User: The target is a CspA family cold shock protein from Actinomycetes.

Target sequence: MTQGTVKWFSGAKGFGFITPAGGGRDLFVHHSEVQDYDFTGLADNLAVEFEVSEGQKGPQAKSVRVL

Starting nanobody: QVQLQESGGGLVAAGGSLRLSCAASGNTFSIKVTGWYRQAPGKERELVASIKSSGTTNYADSVKGRFTISRDNAKNTVYLAMASLKPEDTAVYYCAAITRKPPGYTYPDPTAGIYWGQGTQVTVSS

The two are predicted to dock like this:
């Protein structure tokens, strides 16, 4: 599991990006990968834990959990 | 696939009440969260309230204490009871639902898995 912070997330569009704690490119996150997602989205700078997966359009965050 | 149909909008005097309904059809067992959004002229859509399949609710600060979201599972319908209505509540109200992703499935579209109704107008006169 990797840690990082939410860069931004649009609750209505259902996706956003995470800045990983160790540096590197921002990671795409889809609402389907956010545990207990309820449309409120994820606040900017919220601390999260996740798995990194390589997607066709770059790295993605999976199994995202708010710390 | 899920289809959502809103109803219950209309014109109401300030201080009045309305109840909106969001009837779901199709693969309703897959719904994990239903929410109400609203969009006033010239503004972005904003979340008003949400309810998880577990029954857990959330409300925007601007509506806390005045609006109540609830669900009738037998009718596959989510309600938004609106009381103490203000002219500022004037907007088109949209129902939205999020469905569970099948195991191992990756959505090809970032917006996939969110379903929207057509909207219902609420107008609060002063």

All structures and binding outcomes here are computed rather than measured.

With each chain numbered sequentially, what do the binder mutations N58→D in CDR2 and I98→R in CDR3 do?

Reply: Together they are predicted to be harmful, so the starting design remains the reference. N58 rests against target T40, and I98 against target Y37 and F39. The variant cannot be placed reliably. A charged arginine may suit that aromatic patch poorly, but neither mutation is tested alone.

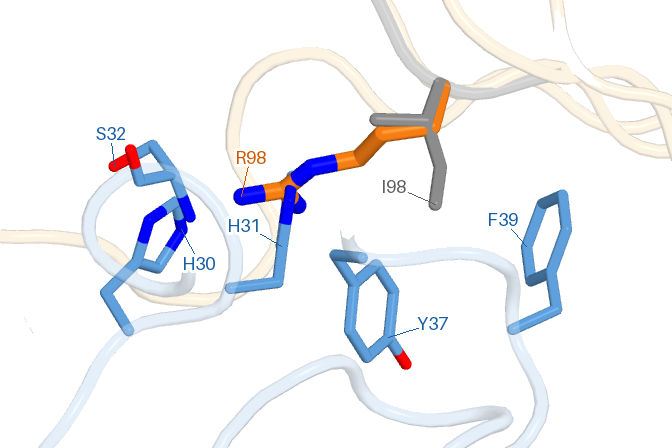
I98→R overlaid on the earlier design's pose near target H31, Y37 and F39, with the old side chain gray, the new one orange and target residues blue. In every panel, a dashed line is a polar contact in that particular model; the description keeps to bonds found in a majority of the models.

User: What about I114→M in CDR3?

Reply: It is predicted to be harmless but brings no gain, so I114 stays. Isoleucine touches target H31 and F39. Methionine keeps F39 and reaches A12 and G14, while binder I98 picks up H31, apparently an even trade.

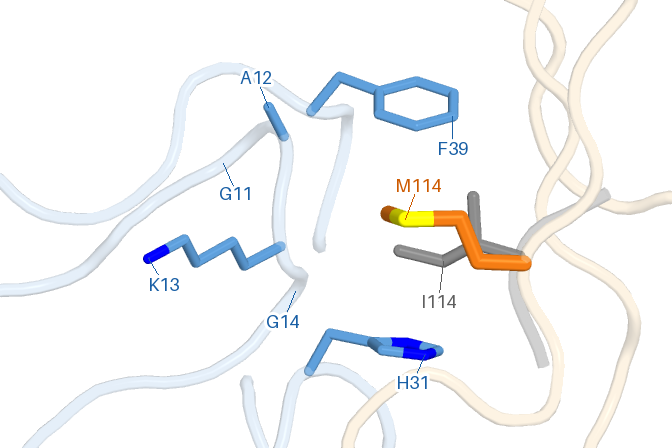
I114→M beside target A12, G14, H31 and F39.

User: And V33→L in CDR1?

Reply: This gives a better predicted binder, which becomes the reference. Valine contacts target D38 and F39, and the longer leucine also reaches target Y37, probably filling the space more fully. Nearby, binder S50 shifts its hydrogen bond from the backbone of target D38 to its side chain, K52 forms a salt bridge with target D36, and I98 meets target H31.

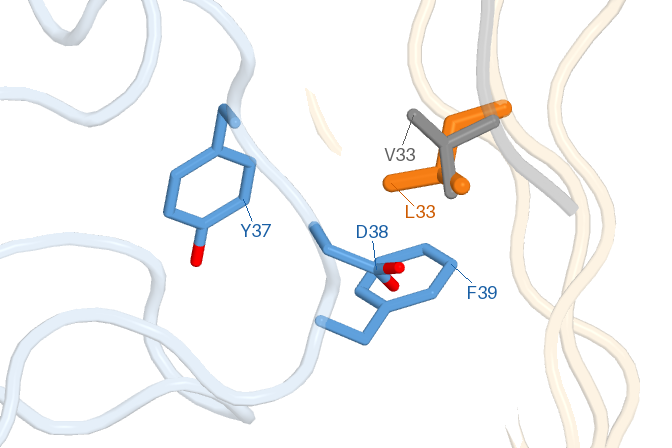
V33→L beside target Y37, D38 and F39.

User: What does L33→Y do at the same position?

Reply: It is predicted to be very harmful, and leucine stays. Where leucine fits against target Y37, D38 and F39, tyrosine yields no trustworthy pose. Its rigid ring may be too large for the space.

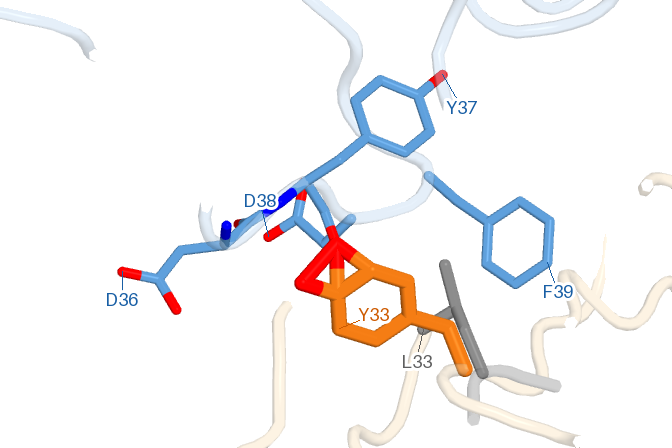
L33→Y with target D36, Y37, D38 and F39.

User: How about L33→P with N58→Y?

Reply: The pair makes a poorer predicted binder and is dropped. Proline keeps only target D38 of leucine's three partners, and binder S50 loses its hydrogen bond to that residue. Y58 lies against target T40, which asparagine only grazes. Lost aromatic packing at position 33 is a plausible cause, though the two effects cannot be separated.

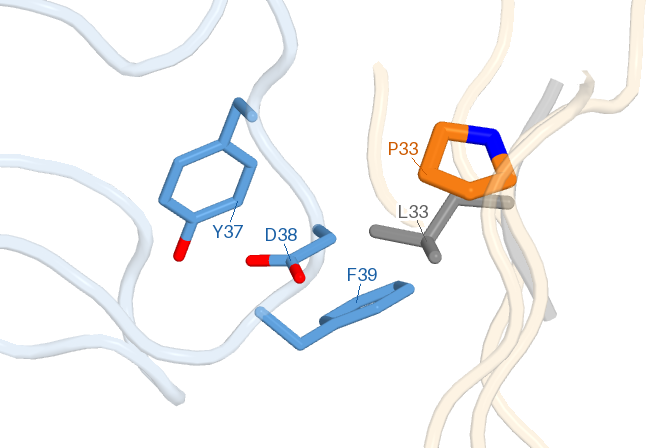
L33→P beside target Y37, D38 and F39.

User: What happens with G113→A in CDR3?

Reply: This step is predicted to be harmful, so glycine remains. Both residues merely brush target H31, and the contacts do not explain the loss.

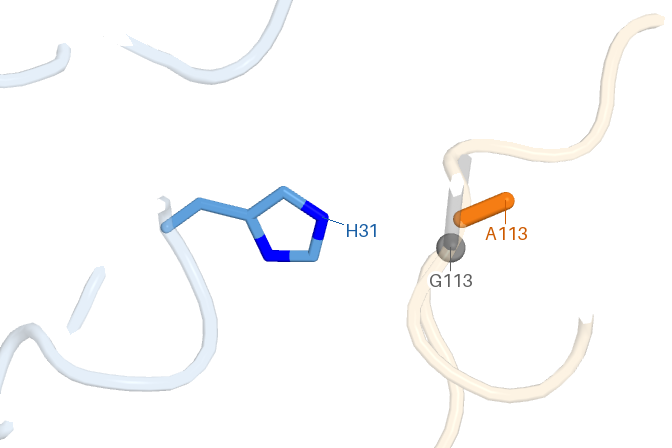
G113→A beside target H31.

User: And N58→M together with I98→F?

Reply: The result is a much poorer predicted binder, and neither is kept. In the reference, N58 skims target D38 and T40, while I98 nestles among target H31, Y37 and F39. The variant has no dependable pose. Phenylalanine may crowd that site, although methionine could also contribute.

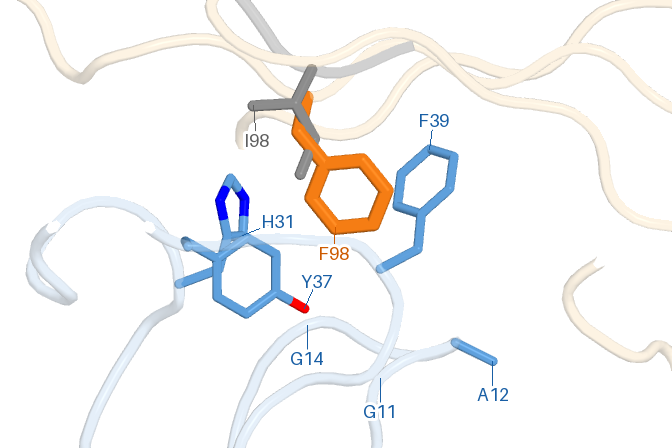
I98→F with target H31, Y37 and F39.

User: What do T111→S and I114→L do in CDR3?

Reply: They are predicted to be helpful, and both enter the reference. T111 lightly touches target K13 and F15, whereas serine has no consistent partner. Position 114 moves from target H31 to K13 and F39, and binder T106 gains a hydrogen bond to target K62. Leucine's shape may fit better beside F39, but the credit belongs to the pair.

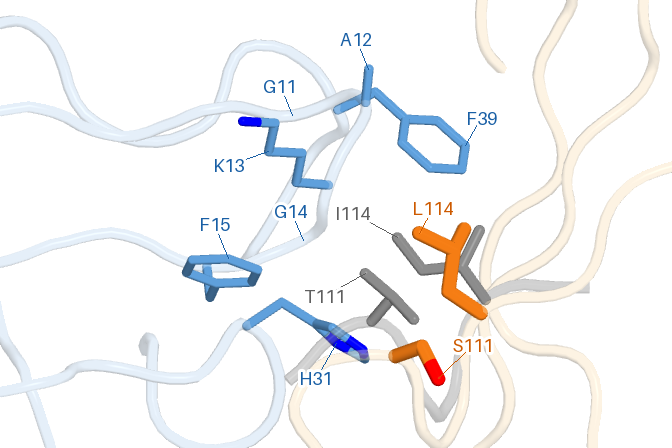
I114→L and T111→S near target K13, F15, H31 and F39.

User: How does T34→N in CDR1 fare?

Reply: It is predicted to be harmless, with no advantage, so the reference keeps threonine. Either residue only grazes target F39, which may be why the swap matters little.

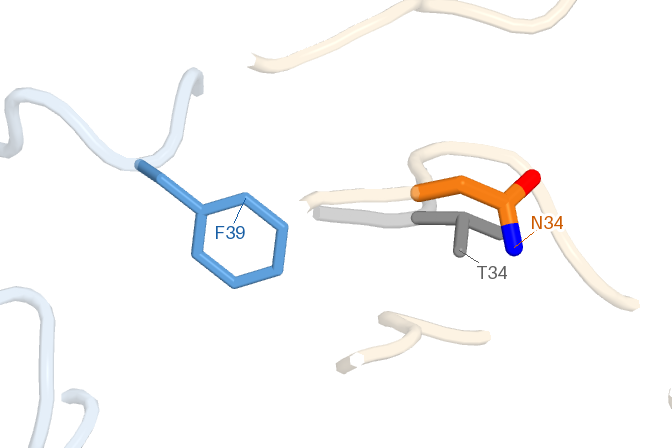
T34→N near target F39.

User: What about A112→G in CDR3?

Reply: A better predicted binder results, and it becomes the reference. Both residues hydrogen-bond through their backbone to target H30 and H31. Binder S111 gains a hydrogen bond to the backbone of target K13, while three contacts disappear: K101's salt bridge with target E33, T106's bond to target K62 and Y107's packing against target S32. Glycine's flexibility may let the loop settle more comfortably.

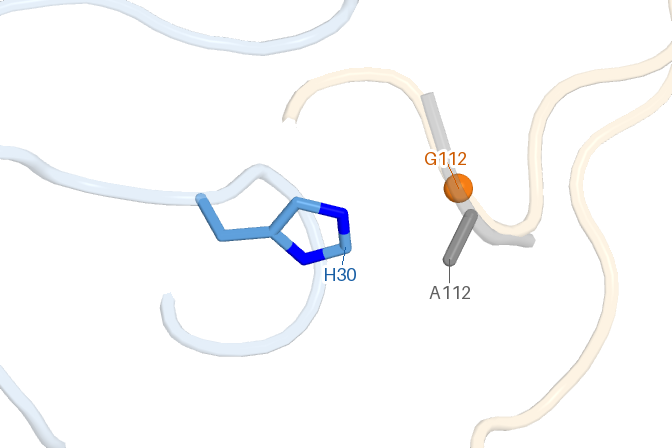
A112→G beside target H30.

User: And L33→G in CDR1?

Reply: That is predicted to be very harmful, so leucine is retained. Its packing against target Y37, D38 and F39 shrinks to a faint touch on F39. Binder S50 and S111 lose their hydrogen bonds, and L114 loses target F39. Contacts gained elsewhere apparently cannot make up for the missing side chain.

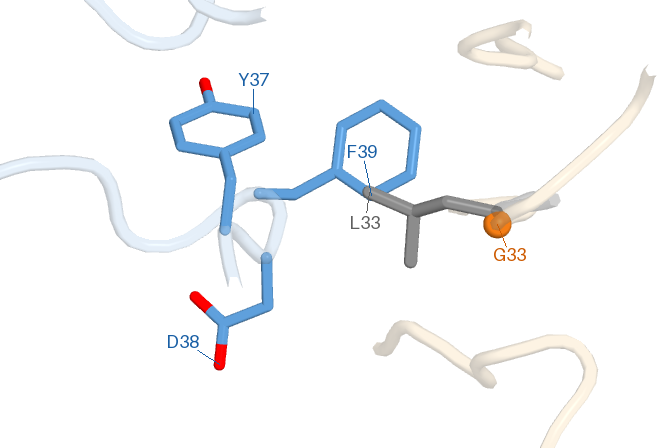
L33→G beside target Y37, D38 and F39.

User: What does L114→F do in CDR3?

Reply: It makes a much poorer predicted binder, leaving the reference unchanged. Phenylalanine keeps leucine's contacts with target K13 and F39 and adds A12, G14 and H31. However, binder S111 loses its bond to target K13, and framework W116 loses target A12. The ring may displace its neighbours, so touching more residues need not mean fitting better.

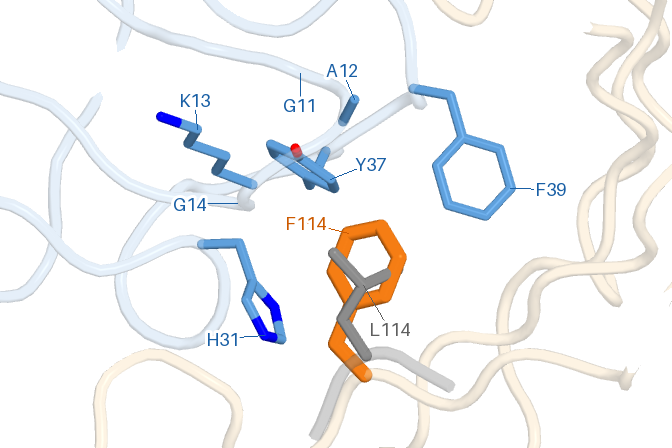
L114→F among target A12, K13, G14, H31 and F39.

User: How about T34→S in CDR1 with K52→E in CDR2?

Reply: This pair is predicted to be very harmful and is discarded. Position 34 still just brushes target F39. K52 lies against target D38, so glutamate puts two negative charges together, and binder S50 also loses its bond to D38. Repulsion is the likely explanation, though this step does not isolate it.

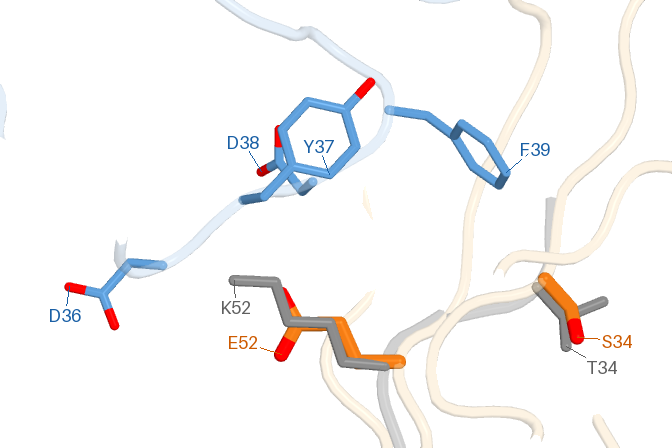
K52→E and T34→S near target D36, D38 and F39.

User: And K52→H on its own?

Reply: Histidine gives a poorer predicted binder, so lysine stays. The contact with target D38 is lost and histidine finds no steady replacement, although binder S50 gains target F39. Shorter and mostly uncharged, histidine probably suits this acidic loop less well.

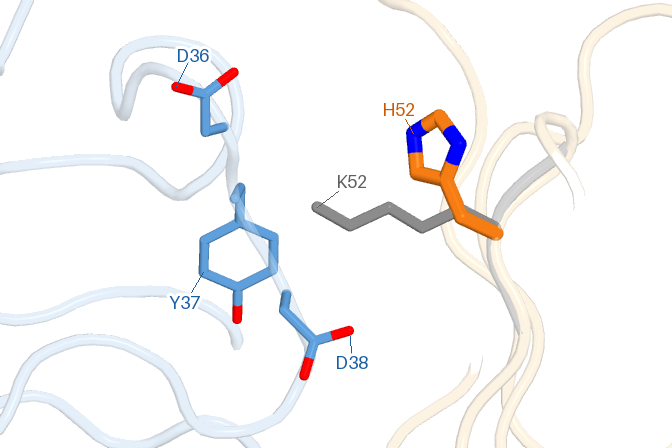
K52→H near target D36, Y37 and D38.

User: What about L33→V with P110→G in CDR3?

Reply: The combination is predicted to be very harmful and is not carried forward. In the reference, L33 meets target Y37, D38 and F39, and P110 sits on target F15 and F28. No reliable pose emerges for the variant. Valine already trails leucine at position 33, and removing proline may also cost aromatic packing and loop rigidity, but their shares are unknown.

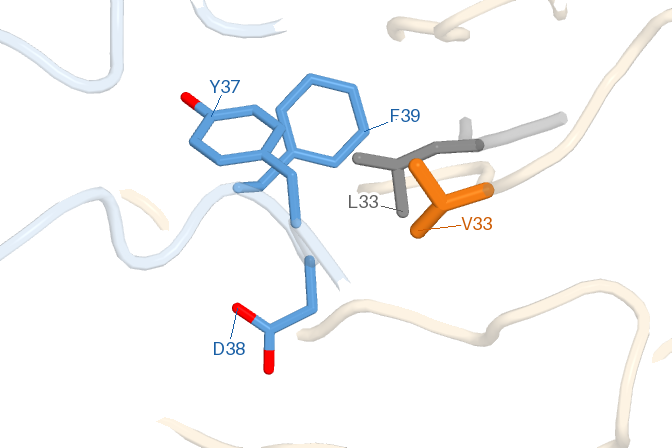
L33→V with target Y37, D38 and F39.

User: How does N58→E in CDR2 fare?

Reply: The variant is a poorer predicted binder, so asparagine remains. N58 only skims target D38 and T40, whereas glutamate brings a negative charge close to D38. Repulsion probably outweighs the contacts gained by binder S50 and K52.

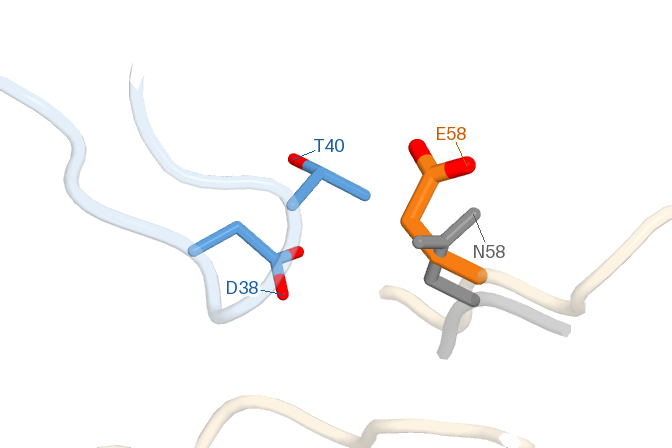
N58→E near target D38 and T40.

User: And G112→L in CDR3?

Reply: It is predicted to be very harmful, and glycine is kept. The backbone bonds to target H30 and H31 persist, but binder S111 loses its bond to target K13, even as K52, K101 and P110 gain polar contacts. With glycine ahead of alanine and leucine far behind, the loop seems to favor minimal bulk here.

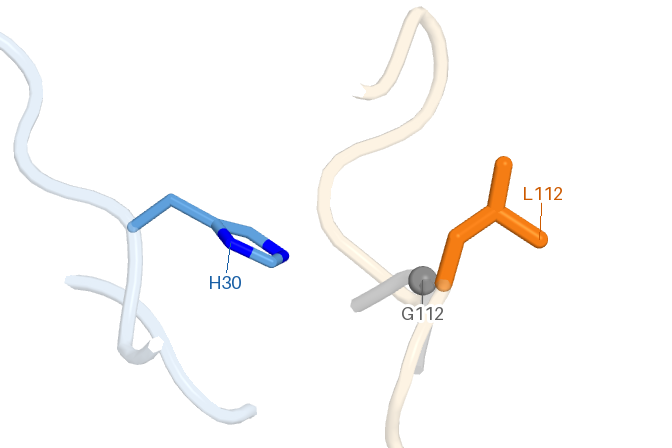
G112→L beside target H30.

User: Which design is best overall, and what does this target want from a binder?

Reply: The best carries V33→L, T111→S, A112→G and I114→L. It is a much better predicted binder than the start, and its interface is modelled with moderate confidence.

Final sequence: QVQLQESGGGLVAAGGSLRLSCAASGNTFSIKLTGWYRQAPGKERELVASIKSSGTTNYADSVKGRFTISRDNAKNTVYLAMASLKPEDTAVYYCAAITRKPPGYTYPDPSGGLYWGQGTQVTVSS

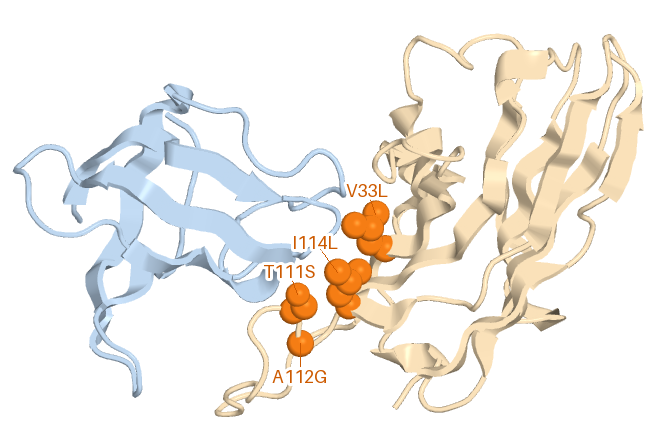
The final complex, with the target pale blue, the binder pale orange and side chains that differ from the start as orange spheres.

The predictions favor hydrophobic packing around target F39, supplied by binder L33, A96, I98 and L114 and framework Y37 and L47. Medium-sized aliphatic side chains suit this patch. Leucine is the best residue tried at binder position 33, and it also works at 114 alongside S111. Tyrosine or glycine at 33 and phenylalanine at 114 are best avoided. I98 appears worth keeping, though its replacements are tested only in pairs.

Near target D36 and D38, the predictions favor keeping the hydrogen bond from binder S50, lysine at 52 and neutral asparagine at 58, without adding negative charge.

In CDR3, they favor P110 against target F15 and F28, S111 bonded to the backbone of target K13, and glycines at 112 and 113 beside target H30 and H31, where even alanine lowers predicted binding.